# Mutations in a minibinder against a Micrococcaceae DNA ligase family protein

The target is an ATP-dependent DNA ligase family profile domain-containing protein from Micrococcaceae.

Target sequence, possibly a single domain: MKWDGFRTVCLVGTGGVSLMSRQNKDLGRYFPDLVVAAAEQIPPGCVVDGEAVIWSGGRLDFDALQRRLVTSKAALPALVRELPASFVAFDVLAVAGHDTRMVPLSERRALLEELARDWSAPLTSPP

Starting minibinder: QDTFTDENGKKTVRAERRIIDGKKYLALFIFDKKTGKEKRELVPMKNGNPGFIKRLIKFLLLQ

All structures and binding outcomes here are computed, not measured.

## Trial 1: F59R and L60Q

F59R with L60Q comes out far behind the starting design, the initial template, in the prediction. On the binder's helix, F59 lies against target V95, H98, T100, V103 and L111, and L60 against target H98. The variant cannot be placed reliably, probably because polar side chains suit this largely nonpolar patch poorly.

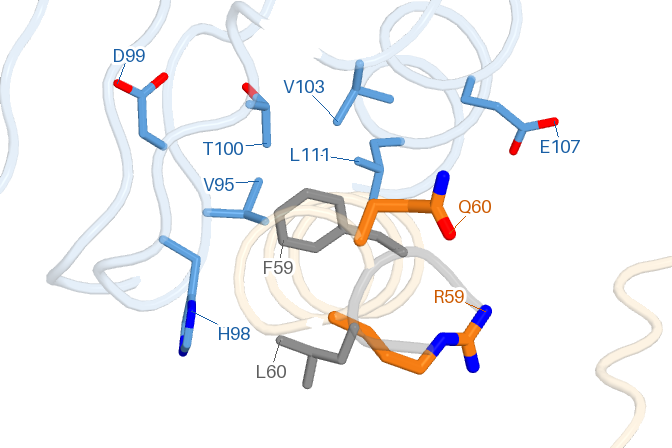
F59R and L60Q laid onto the template's pose, with old side chains gray, new ones orange and target residues, including V95, H98 and L111, blue. Here and below, any dashes link polar atoms that lie close in one sampled model; the text follows the consensus of the predictions, so the two can differ.

## Trial 2: P44M, F52L and L56I

P44M, F52L and L56I give a large predicted loss. In the template, binder P44 meets target P44, F52 covers target V95, E114 and L115, and L56 touches target V95 and A96. No dependable complex emerges although all the replacements are hydrophobic, which suggests that shape matters too.

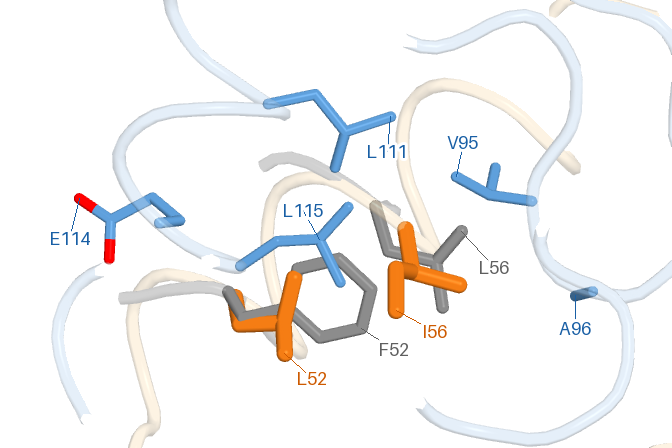
F52L and L56I beside target V95, A96, L111, E114 and L115.

## Trial 3: E41D and F59Y

Together, E41D and F59Y are predicted to impair binding severely, and the binder's placement becomes uncertain. E41, on the binder's fourth strand, hydrogen-bonds to target H98, which a shorter aspartate may not reach. Tyrosine might also force a hydroxyl into the patch around target V103 and L111.

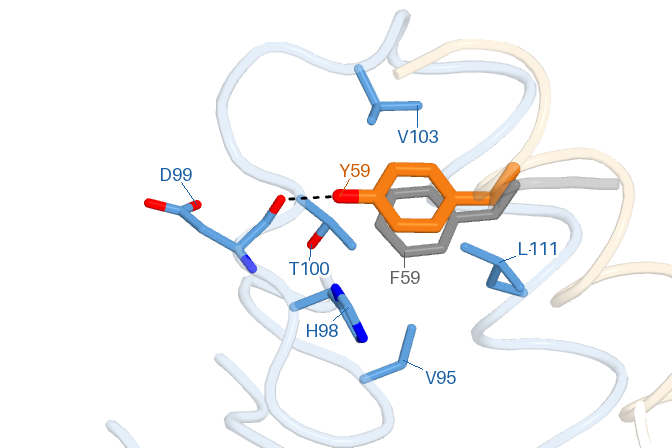
F59Y among target V95, H98, T100, V103 and L111.

## Trial 4: V43F, G51E and F59I

The combination of V43F, G51E and F59I comes out ahead in the prediction and becomes the template. F43 keeps valine's contact with target A96, while E51 rests against target E114 despite their like charges. I59 retains target V103 and L111 and trades V95, H98 and T100 for E107.

Elsewhere, binder K46 gains a hydrogen bond to the target's E40 backbone, F52 reaches target L111, and K58 meets target E107. Binder N49 loses its bonds to target E114 and R117. The gain cannot be assigned to any one mutation.

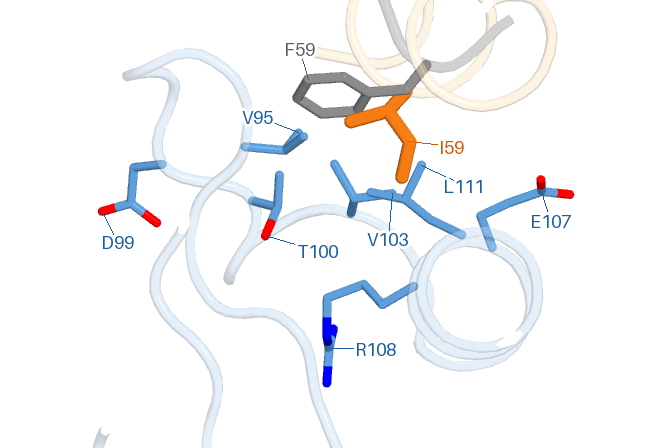
F59I with target V103, E107, R108 and L111.

## Trial 5: F52Y and L56A

F52Y plus L56A underperforms badly in silico. Y52 stays on target L111 and L115 but exchanges E114 for P43, and A56 only grazes the target where leucine sat against V95 and A96. Binder K46 also loses its backbone hydrogen bond. Added polarity and lost hydrophobic bulk may both contribute.

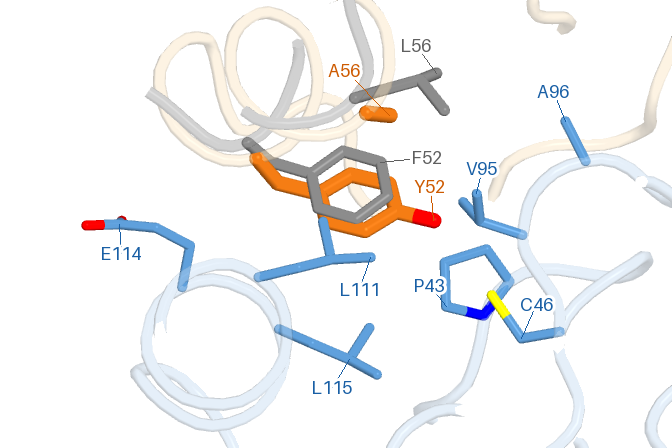
F52Y and L56A near target P43, V95, A96, L111 and L115.

## Trial 6: Q63N

Q63N is predicted to be beneficial and is carried forward. The binder's last residue keeps its hydrogen bond to the backbone of target D99 and now lies against target V103, as does binder L62. The shorter amide may let the end of the helix settle closer.

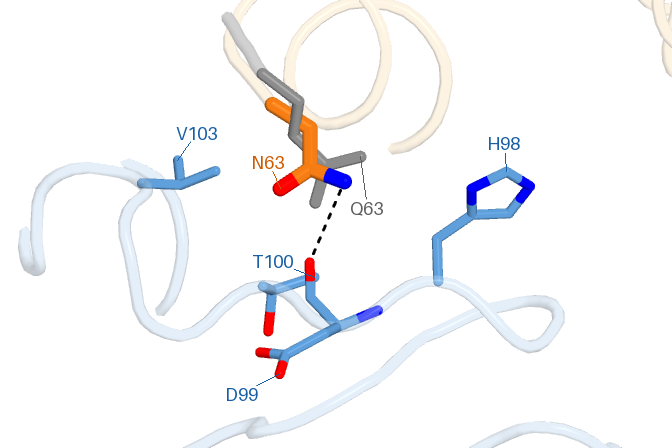
Q63N beside target H98, D99, T100 and V103.

## Trial 7: D2N

D2N is predicted to be neutral, so the template stays. Neither side chain makes lasting contact with the target, which may be why removing the charge matters little.

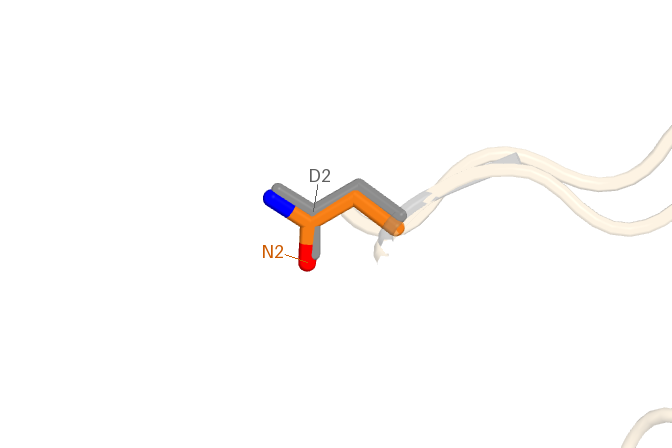
D2N, with no target residue near enough to draw.

## Trial 8: L62N

L62N brings a large predicted loss. Leucine rests on target V103 and E107, whereas asparagine finds no stable partner. Binder K58 and I59 also leave target E107, and N63 loses its bond to target D99, suggesting that the leucine anchors this end of the helix.

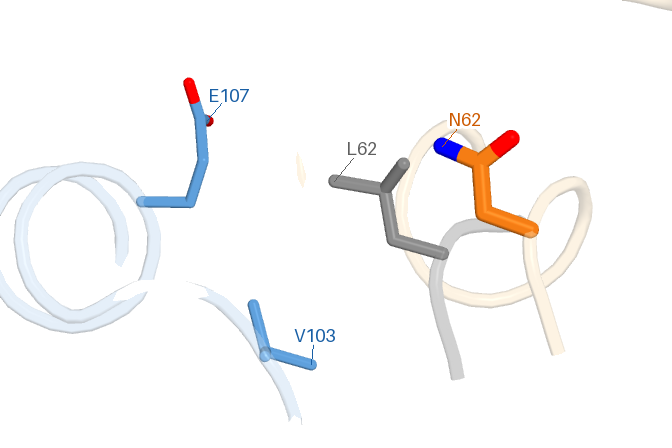
L62N next to target V103 and E107.

## Trial 9: I30Q, P44I and K46Y

With I30Q, P44I and K46Y, the design falls far behind in the prediction. In the template, I30 skims target H98, binder P44 meets target P44, and K46 lies along target E40 and P43. The variant has no trustworthy placement. Losing proline's rigidity or lysine's flexible reach could be responsible.

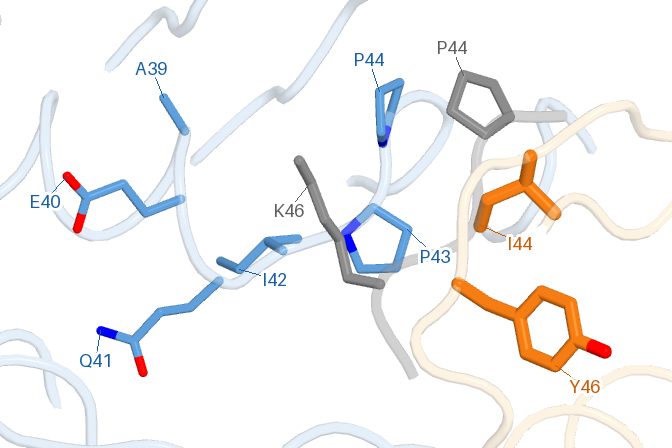
P44I and K46Y laid onto the template's pose, beside target A39 through P44.

## Trial 10: Q1M and M45V

Q1M with M45V gives a large predicted gain and becomes the template. Binder position 1 has no lasting target contact either way, and V45 only brushes target P43, where methionine made no steady contact. Nearby, binder F43 gains target P43 and K46 gains target I42, while N63 loses its hold on target D99 and V103. Valine may reshape the binder's loop, but these modest changes do not explain so large a gain.

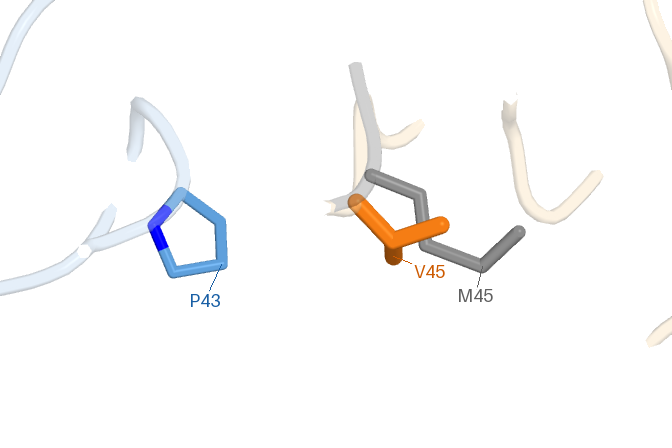
M45V beside target P43.

## Trial 11: E41L and L62I

E41L and L62I together are predicted to be strongly deleterious. L41 cannot make glutamate's hydrogen bond to target H98, and I62 keeps target V103 but shifts from E107 to P104. Binder K46 loses contacts with target A39, I42 and P43. New polar links, including a salt bridge from binder K58 to target E107, apparently do not compensate.

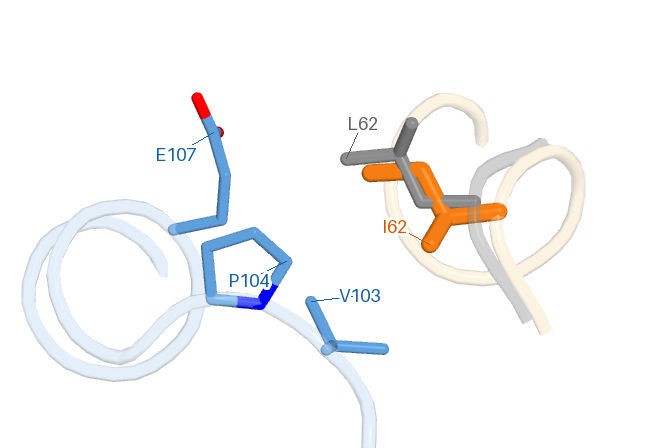
L62I with target V103, P104 and E107.

## Trial 12: E41Y

On its own, E41Y underperforms by a wide margin in silico. Like glutamate, tyrosine touches and hydrogen-bonds to target H98, and binder K58 gains a salt bridge to target E107, so the contacts leave the loss unexplained. The site may prefer glutamate's charge or size.

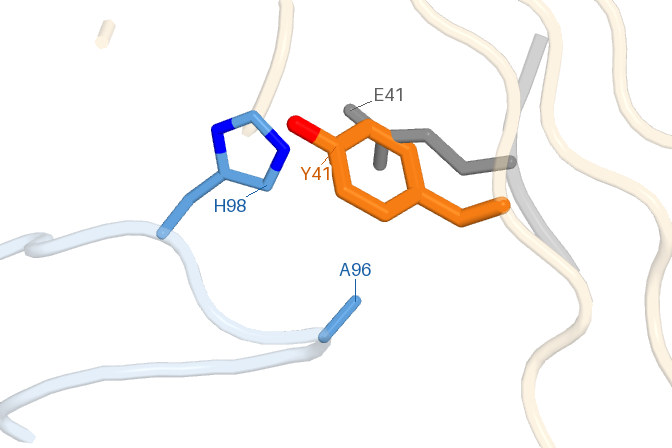
E41Y near target A96 and H98.

## Trial 13: F43V, F52I and R55F

A large predicted loss follows from F43V, F52I and R55F, with no reliable bound arrangement. In the template, F43 spans target P43, C46, V95 and A96, F52 covers target L111, E114 and L115, and R55 forms a salt bridge with target E107. Shrinking the aromatic residues while removing that charge may cost too much at once.

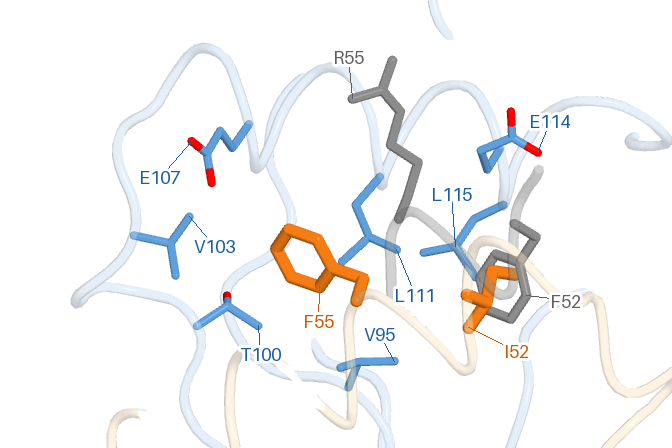
R55F and F52I among target V95, E107, L111, E114 and L115.

## Trial 14: F43R

F43R is predicted to impair binding greatly, and the model finds no convincing way to seat the variant. The phenylalanine faces a nonpolar surface formed by target P43, C46, V95 and A96, where burying a charge is probably costly.

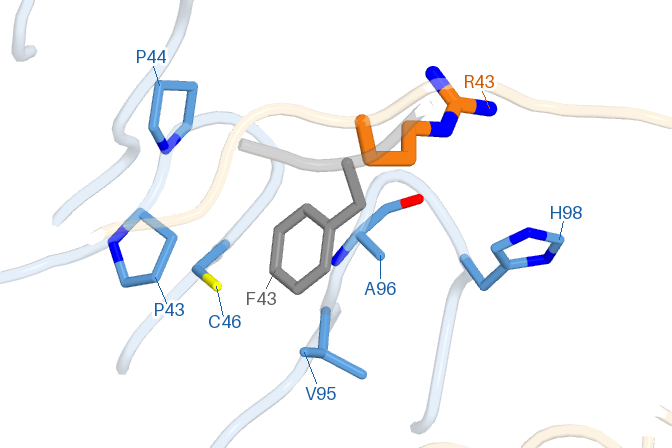
F43R beside target P43, C46, V95 and A96.

## Trial 15: F52Y

F52Y alone comes out behind in the prediction. The ring still meets target L111, E114 and L115, but binder F43 loses target P43. New polar links to target E107 and D99 do not rescue the variant. The added hydroxyl may fit this mostly hydrophobic site poorly.

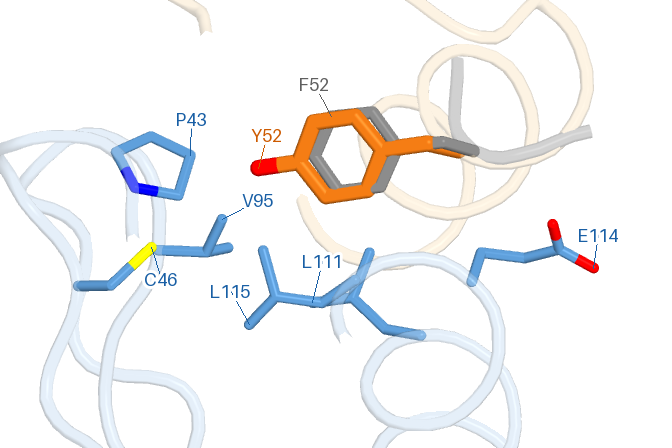
F52Y with target P43, V95, L111, E114 and L115.

## Trial 16: F43M, N47Y and L56V

The variant carrying F43M, N47Y and L56V underperforms in silico. M43 keeps target P43 and V95 but not C46 and A96, Y47 loses asparagine's hydrogen bond to target D118, and V56 still touches target V95. Binder K46 also loses contacts with target A39, E40 and Q41, so a loosened loop may contribute.

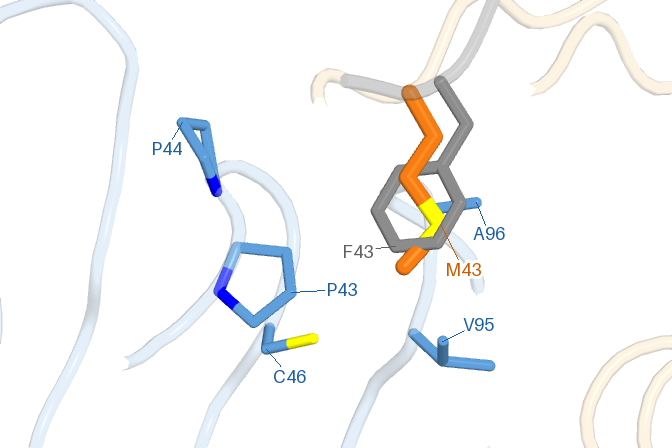
F43M near target P43, C46, V95 and A96.

## Trial 17: F43A and N63Q

F43A with N63Q comes out about level in the prediction and is not adopted. Of phenylalanine's partners, A43 keeps only target A96. Q63 hydrogen-bonds to target H98 and the D99 backbone, which N63 merely skims in this template. Either these effects cancel or the ring matters less than its contacts suggest.

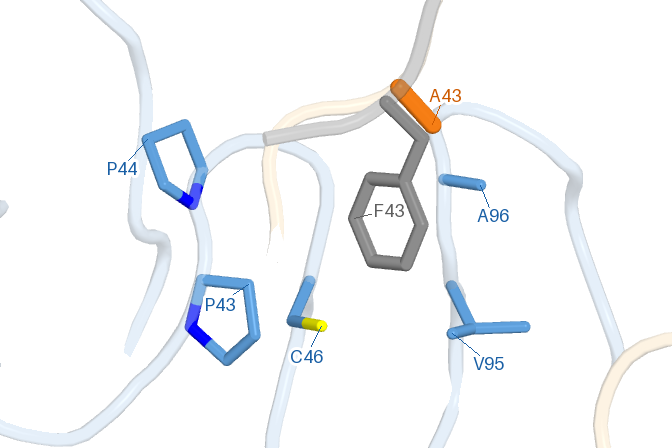
F43A facing target P43, C46, V95 and A96.

## Trial 18: I30M, N49Y and L56A

I30M, N49Y and L56A are predicted to be highly deleterious, leaving the binding mode unresolved. In the template, I30 only brushes target H98, and N49 target E114 and R117, while L56 sits on target V95. Truncating the leucine is a plausible cause, as in trial 5, though neither trial isolates it.

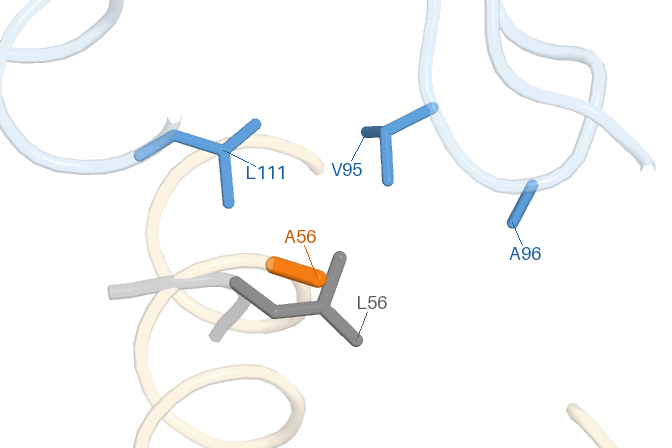
L56A beside target V95, A96 and L111.

## Trial 19: F43L, E51A and R55N

F43L, E51A and R55N together produce a large predicted loss. L43 retains only target A96. A51 removes the like charge beside target E114, but N55, though still against target A110 and L111, loses the salt bridge to E107. Binder K46 and I59 also shed contacts. These losses may outweigh any relief from repulsion.

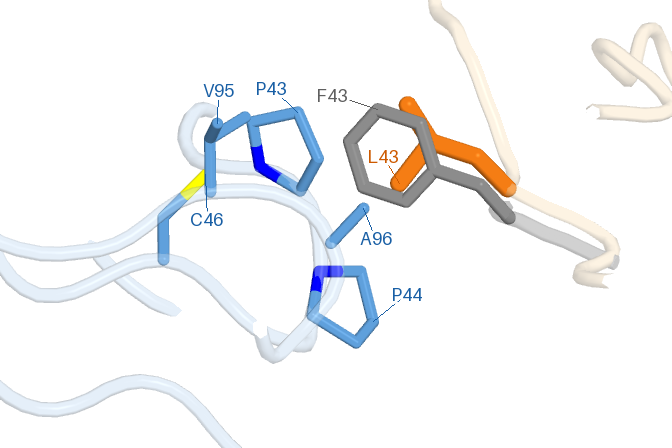
F43L with target P43, C46, V95 and A96.

## Final design: Q1M, V43F, M45V, G51E, F59I and Q63N

The best design is the template from trial 10, which far outperforms the start in silico and has a confidently modelled interface.

Final sequence: MDTFTDENGKKTVRAERRIIDGKKYLALFIFDKKTGKEKRELFPVKNGNPEFIKRLIKILLLN

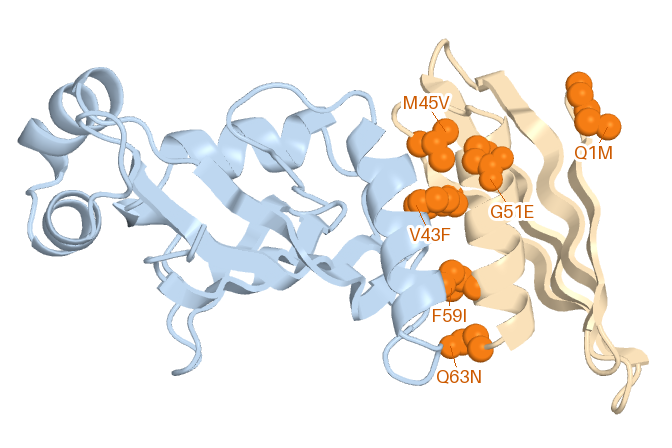
The final complex, with the target pale blue, the binder pale orange and side chains changed from the start as orange spheres.

## What the predictions favor

The predictions favor hydrophobic coverage of target V95, V103, L111 and L115 by the binder's helix, through F52, L56, I59 and L62, with L60 against target H98. Single mutations support phenylalanine over tyrosine at 52 and leucine over asparagine at 62. On the binder's strand, P44 meets target P44, and position 43 suits a nonpolar residue: phenylalanine fits, alanine is tolerated alongside N63Q, and arginine is strongly disfavored.

Around this core, the favored design pairs binder E41 with target H98, K46 with the target's A39 backbone, N47 with target D118, and R55 with target E107. Of these binder positions, only 41 is tested alone. Asparagine at binder position 63 gives a predicted gain when introduced, as does V45 together with M1.

The changes to avoid are charged or polar groups in the hydrophobic core, replacement of binder E41 and, on the evidence of combined mutations only, a smaller residue at binder position 56. Extra hydrogen bonds or salt bridges at the edge do not by themselves ensure better predicted binding.